# A nanobody at the strand and helix of a SUMO3-like protein

The target is the small ubiquitin-related modifier 3-like protein from Rhopalosiphum, and the binder is a 118-residue nanobody. Every structure and outcome here comes from computation, not from a measurement of binding.

Target sequence: MENILNWRHILRSLRNKKVPSEQITLKVLGQDNRVMQFKIGKITQLSKMMSAYCENTGIAYNSVRFRFDGQPVNTIDTPASLKLKEGDIIEVFQQQTGG

Starting nanobody: QVQLVESGGGLVQAGGSLRLSCAASRSPYSVEDMGWYRQAPGKQRELVADIASDGITMYADSVKGRFTIARDNAKNTAYLQMNSLKPEDTAVYYCNAEIDLDVILTLWGQGTQVTVSS

Numbering runs sequentially along each chain, with no antibody scheme. In the starting model, the binder's CDR3 lies along a target strand, with Ile104 and Thr106 making backbone hydrogen bonds to the target's Lys39 and Gln37. Between that strand and the neighbouring helix, binder Val103 nestles against target Phe38, Ile40, Lys48 and Met49, while binder Leu105 rests on target Met36 and Phe38.

The target's basic N-terminal stretch provides another surface, where Arg8, Arg12, Arg15 and Lys17 pair with acidic binder side chains. Each variant is built on, and compared with, the best design so far, which we call the reference.

## 1. Met58Asn/Leu101Phe

Met58Asn/Leu101Phe likely makes the nanobody a looser binder than the starting design. In CDR3, Phe101 extends the leucine's contact with target Ala52 to Glu55 and Asn56, but in CDR2, Asn58 gives up the methionine's hold on target Trp7. The pose shifts, losing contacts with target Ile4, Arg15 and Lys17. We cannot apportion the blame between the mutations.

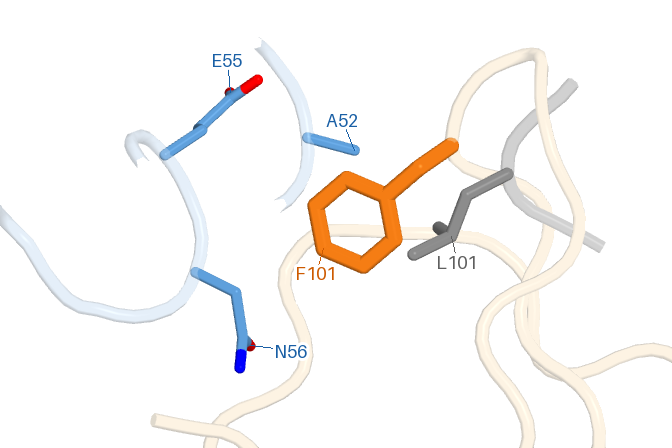
Leu101Phe beside target Ala52, Glu55 and Asn56, with the old side chain gray, the new one orange and target residues blue. Here and below, any dashes link polar atoms that lie close in one sampled model; the text goes by what most predictions agree on, which may be fewer bonds.

## 2. Glu98Tyr/Val103Leu

The predicted affinity of Glu98Tyr/Val103Leu falls far short of the reference, and the model cannot place the binder reliably. Tyrosine lacks the charge that links Glu98 to target Arg8, Arg12 and Lys39, and leucine may crowd the niche that Val103 occupies. Either could be responsible.

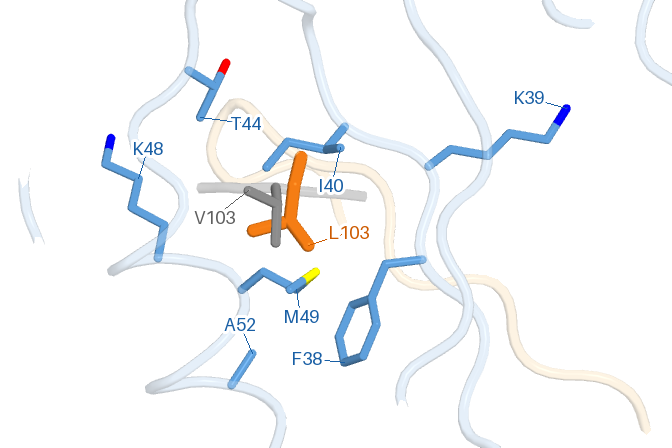
Val103Leu among target Phe38, Ile40, Lys48 and Met49.

## 3. Leu101Gln

Next comes Leu101Gln, which is predicted to hurt binding. The glutamine hydrogen-bonds to target Asn56 but loses the contact with Ala52, and binder Asp54 lets go of target Arg15. An exposed hydrogen bond seems a poor trade for nonpolar cover on this helix.

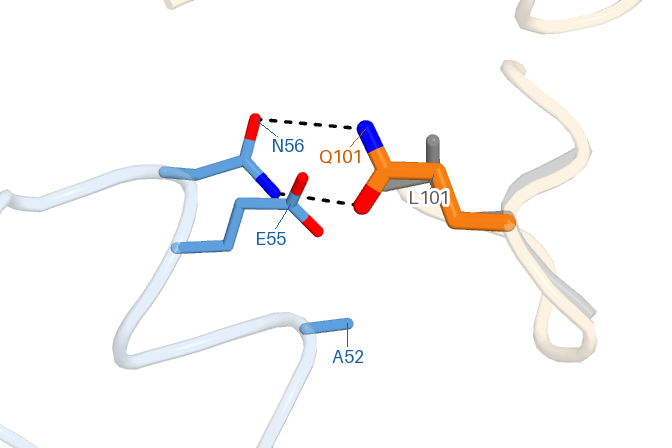
Leu101Gln near target Ala52, Glu55 and Asn56.

## 4. Glu98Arg/Leu105Phe

Glu98Arg/Leu105Phe leaves the nanobody a much weaker binder in the prediction, with no dependable binding mode. Arginine brings positive charge to the target's already basic Arg8, Arg12 and Lys39, while phenylalanine adds bulk against target Met36 and Phe38. Repulsion and crowding are both plausible.

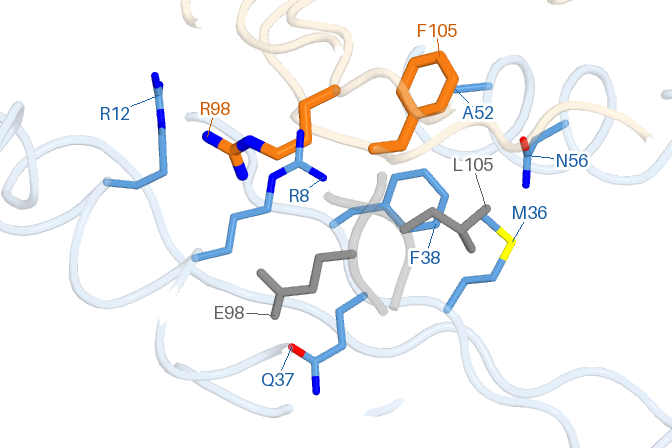
Glu98Arg and Leu105Phe with target Arg8, Arg12, Met36 and Phe38.

## 5. Tyr29His

Under Tyr29His, predicted affinity holds roughly steady. This CDR1 histidine lies against target Glu55 and hydrogen-bonds to it just as the tyrosine does, so either polar ring appears to serve. Small contact changes elsewhere bring no net gain, and the starting design remains the reference.

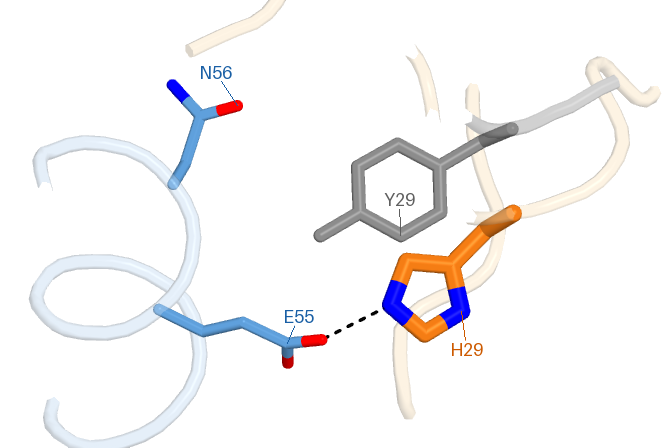
Tyr29His next to target Glu55 and Asn56.

## 6. Tyr29Ser/Asp102Ile

Evaluated together, Tyr29Ser/Asp102Ile hurt computed binding badly. Ser29, probably too short to reach target Glu55, makes no lasting contact. Ile102 still leans on target Lys48 but cannot reproduce the aspartate's salt bridge. Both changes remove polar interactions with the helix, and their costs cannot be separated.

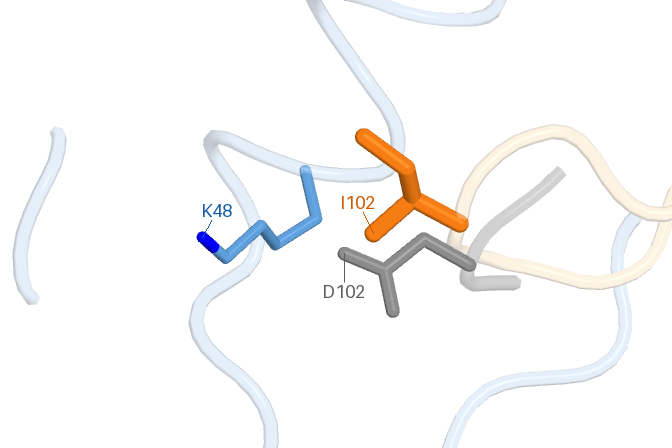
Asp102Ile beside target Lys48.

## 7. Tyr29Leu/Leu105Gln

Tyr29Leu/Leu105Gln likely makes the nanobody a far looser binder, and no trustworthy complex emerges. Leucine cannot offer target Glu55 a side-chain hydrogen bond, and glutamine brings a polar amide to the greasy surface of target Met36 and Phe38. Each looks chemically mismatched.

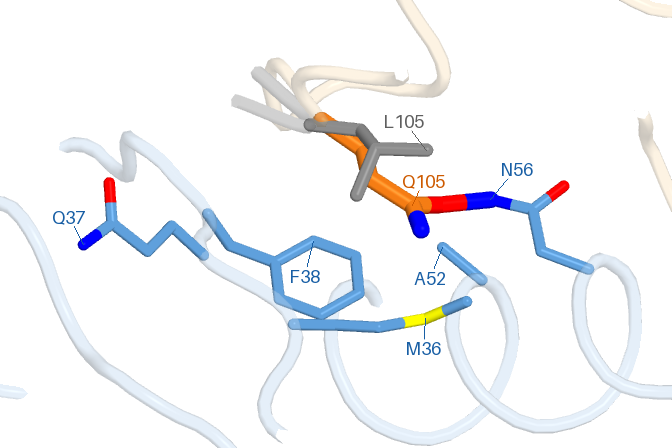
Leu105Gln with target Met36, Gln37 and Phe38.

## 8. Glu32Asp/Leu105Tyr

The affinity expected from Glu32Asp/Leu105Tyr trails the reference by a wide margin, and the binder's placement is uncertain. Aspartate keeps the CDR1 charge but shortens its reach toward target Lys17. Tyrosine may be too large for the leucine's seat on target Met36 and Phe38.

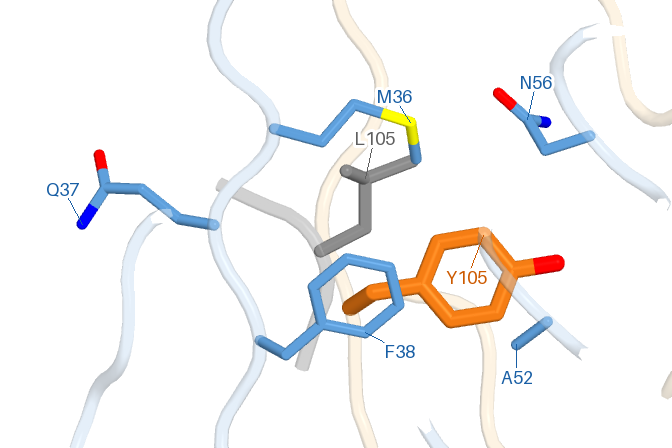
Leu105Tyr with target Met36, Gln37 and Phe38.

## 9. Tyr29Ala/Glu98Pro

Consider Tyr29Ala/Glu98Pro, which sharply impairs predicted binding and yields no convincing pose. Alanine removes the ring that meets target Glu55. Proline removes the carboxylate facing the target's basic cluster and may also distort the base of CDR3.

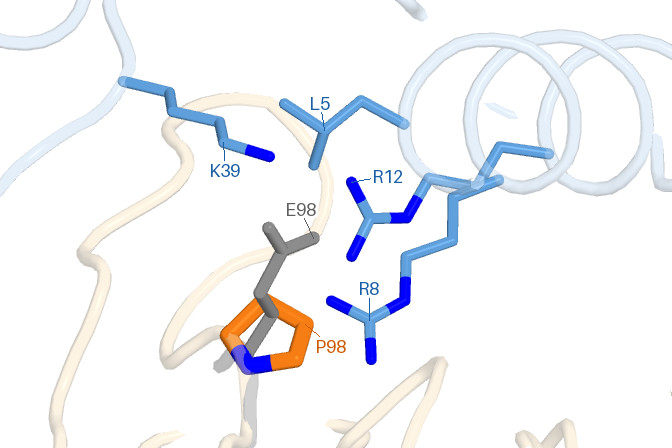
Glu98Pro near target Arg8, Arg12 and Lys39, with the variant laid onto the earlier design's pose.

## 10. Glu32Asn/Leu105Val

Glu32Asn/Leu105Val leaves a far weaker predicted binder, again without a settled orientation. Neutral asparagine cannot form the salt bridge to target Lys17. Valine remains hydrophobic but may not reach as far toward target Met36 and Phe38 as leucine does. Neither effect is isolated here.

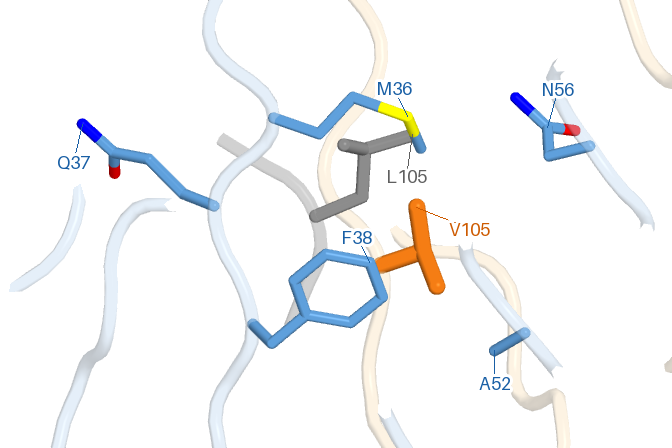
Leu105Val with target Met36, Gln37 and Phe38.

## 11. Gly35Glu/Ile104Glu

Under Gly35Glu/Ile104Glu, modelled affinity drops steeply and the pose becomes unreliable. Acids might seem natural here, since binder Gly35 grazes target Arg8 and binder Ile104 lies against target Lys39. But there may be no room for a side chain at 35, and glutamate at 104 sacrifices a hydrophobic residue that favors strand geometry.

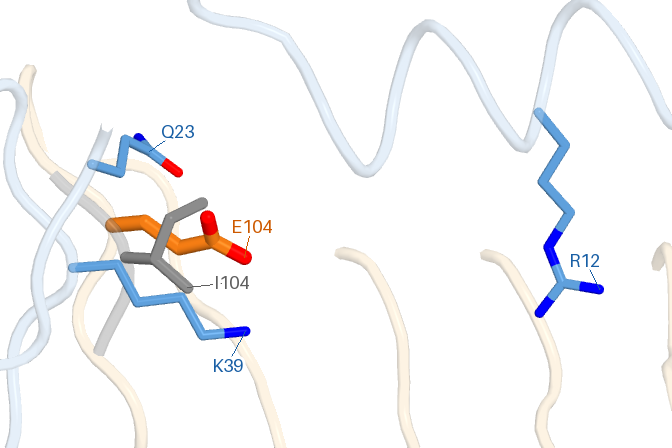
Ile104Glu near target Arg12, Gln23 and Lys39.

## 12. Leu101Asp

Tested alone, Leu101Asp does severe harm to predicted binding, leaving no credible docked structure. Aspartate withdraws nonpolar cover from target Ala52 and puts negative charge near target Glu55. That added repulsion could explain why it fares worse than neutral glutamine.

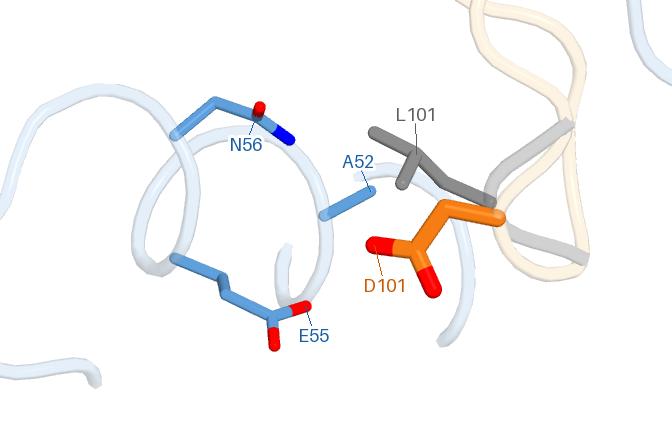
Leu101Asp near target Ala52, Glu55 and Asn56.

## 13. Leu105Phe

Leu105Phe likely makes the nanobody much looser than the reference, and the model no longer docks it with confidence. This mutation is therefore enough to account for variant 4, whatever Arg98 contributes. Hydrophobicity alone seems insufficient at target Met36 and Phe38, where a rigid ring probably fits less well than leucine.

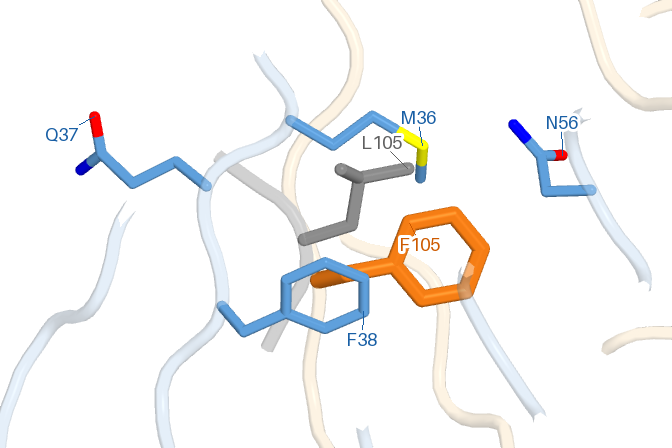
Leu105Phe with target Met36, Gln37 and Phe38.

## 14. Tyr29His/Leu101Phe

The predicted affinity of Tyr29His/Leu101Phe exceeds that of the reference. His29 preserves the hydrogen bond to target Glu55, while Phe101 spreads across target Ala52, Glu55 and Asn56. Binder Asp33 also gains a salt bridge to target Arg8.

Since Tyr29His alone changes little, broader cover of the helix is the likely benefit. Phe101 fares poorly alongside Asn58 in variant 1, however, so it may depend on its partner. This double mutant becomes the reference.

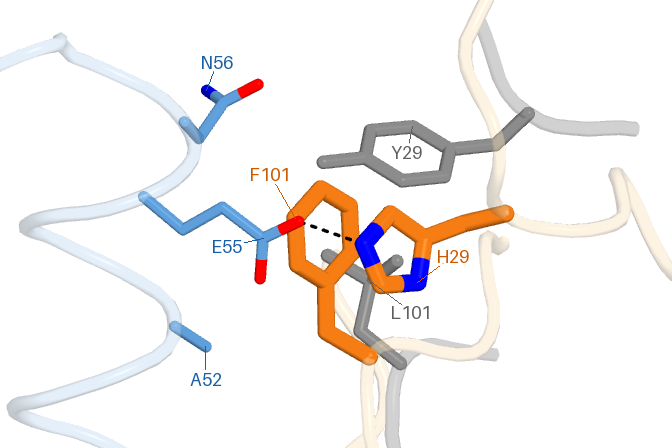
Tyr29His and Leu101Phe around target Ala52, Glu55 and Asn56.

## 15. Phe101Tyr/Ile104Gln

Turning to Phe101Tyr/Ile104Gln, we find that it is predicted to hurt binding. Tyr101 keeps the ring's contacts and adds a hydrogen bond to target Asn56, while binder Val2 loses its backbone bond to that residue, perhaps through competition. Gln104 retains backbone pairing with target Lys39 but no longer nestles against it. Contacts with target Arg8 and Lys17 also slip, and either mutation could be at fault.

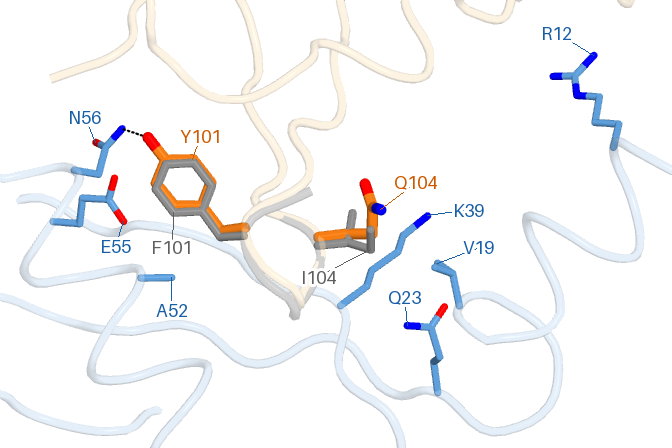
Phe101Tyr and Ile104Gln with target Lys39, Ala52, Glu55 and Asn56.

## 16. Leu105Gln

Leu105Gln leaves the nanobody a far weaker binder by prediction, with no well-defined complex. The large loss seen in variant 7 thus recurs without Leu29. Glutamine is not far from leucine in size, which suggests that target Met36 and Phe38 demand nonpolar character as well as fit.

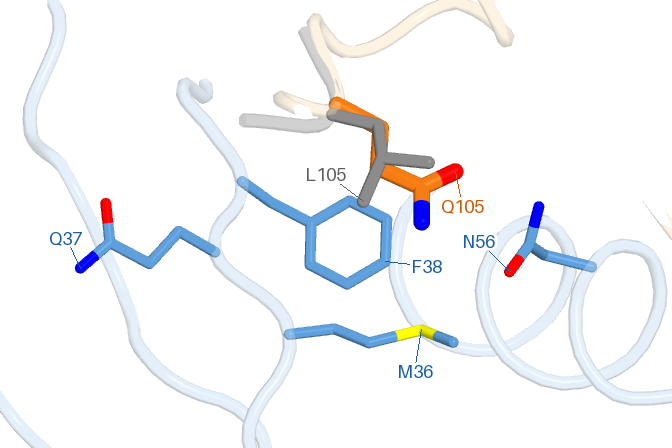
Leu105Gln against target Met36 and Phe38.

## 17. Ile104Leu

Under Ile104Leu, computed affinity stays about level. Leucine keeps both the backbone bond and the side-chain contact with target Lys39, and also reaches target Arg12 without evident benefit. Either aliphatic shape seems acceptable, and the reference retains isoleucine.

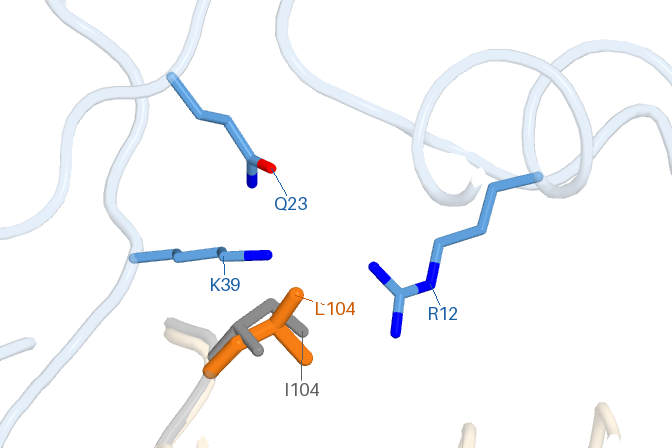
Ile104Leu near target Arg12, Gln23 and Lys39.

## 18. Asp33Leu/Met58Asn

Evaluated as a pair, Asp33Leu/Met58Asn helps predicted binding. In CDR1, Leu33 forfeits the aspartate's salt bridges to target Arg8 and Arg12, and in CDR2, Asn58 abandons target Trp7 and Leu11. Both new side chains merely brush target Arg12. The pose shifts, binder Asp50 switches from target Arg8 to Arg12, and the links from binder Glu32 and Asn96 disappear.

These contacts, mostly losses, do not explain the gain. Asn58 also appears in the unfavorable variant 1, so neither mutation can claim the credit. Both are carried into the new reference.

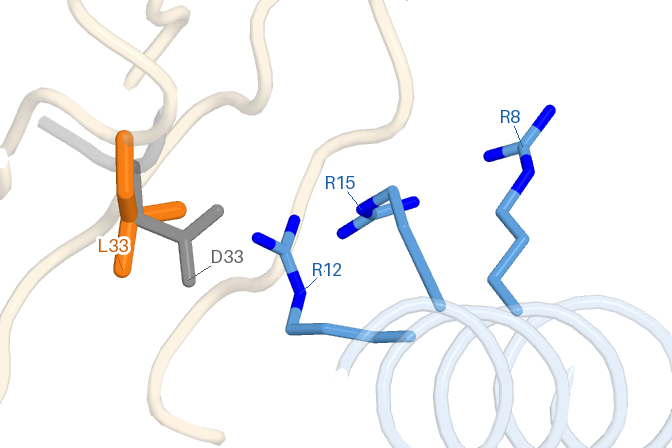
Asp33Leu near target Arg8, Arg12 and Arg15.

## 19. Thr106Val

Thr106Val likely makes the nanobody a tighter binder than the reference. Valine keeps the backbone bond and side-chain contact with target Gln37 and now touches target Lys39 too. Swapping a hydroxyl for a methyl preserves the strand-friendly branched shape and probably suits the lysine's aliphatic stem. The gain comes even though binder Asp50 loses its salt bridge to target Arg12, and the mutation is kept.

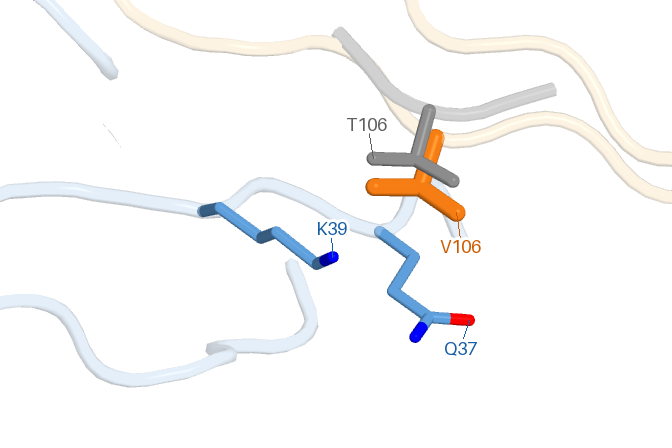
Thr106Val beside target Gln37 and Lys39.

## What the target asks of a binder

The best design overall carries Tyr29His/Asp33Leu/Met58Asn/Leu101Phe/Thr106Val. Its interface is modelled with confidence, and it is predicted to bind far better than the starting nanobody.

Final sequence: QVQLVESGGGLVQAGGSLRLSCAASRSPHSVELMGWYRQAPGKQRELVADIASDGITNYADSVKGRFTIARDNAKNTAYLQMNSLKPEDTAVYYCNAEIDFDVILVLWGQGTQVTVSS

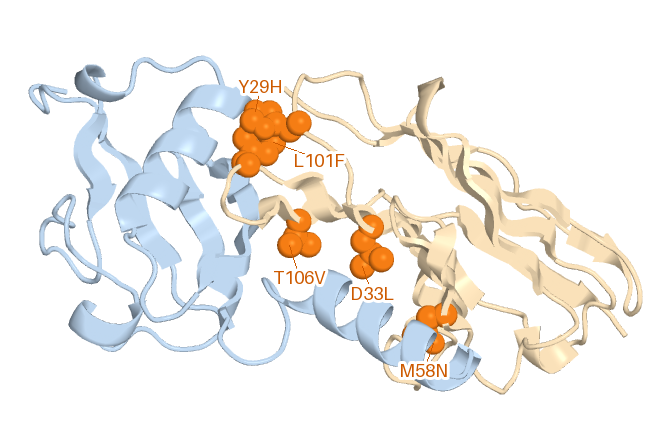
The whole final complex, with the target pale blue, the binder pale orange and side chains that differ from the start as orange spheres.

The predictions favor a CDR3 that pairs its backbone with target Gln37 and Lys39 and presents aliphatic side chains along the way. In the binder, that means isoleucine or leucine at 104, valine at 106, and Val103 seated beside target Phe38, although 103 is never varied alone. Leu105 looks especially exacting: phenylalanine and glutamine each cause a large loss alone, and tyrosine and valine appear only in strongly disfavored pairs.

Along the helix, the predictions favor phenylalanine at binder position 101 over target Ala52, together with a hydrogen-bonding ring at 29 for target Glu55. Binder Glu98 and Asp102 keep their salt bridges to target Lys39 and Lys48, though the case for each rests on paired mutations. The early contacts with the target's N-terminal stretch seem dispensable, as they no longer feature in the final interface.

The changes to avoid, on these predictions, are replacing the binder's Leu105, putting glutamine or especially aspartate at 101, and trading nonpolar contact at 104 for a polar side chain.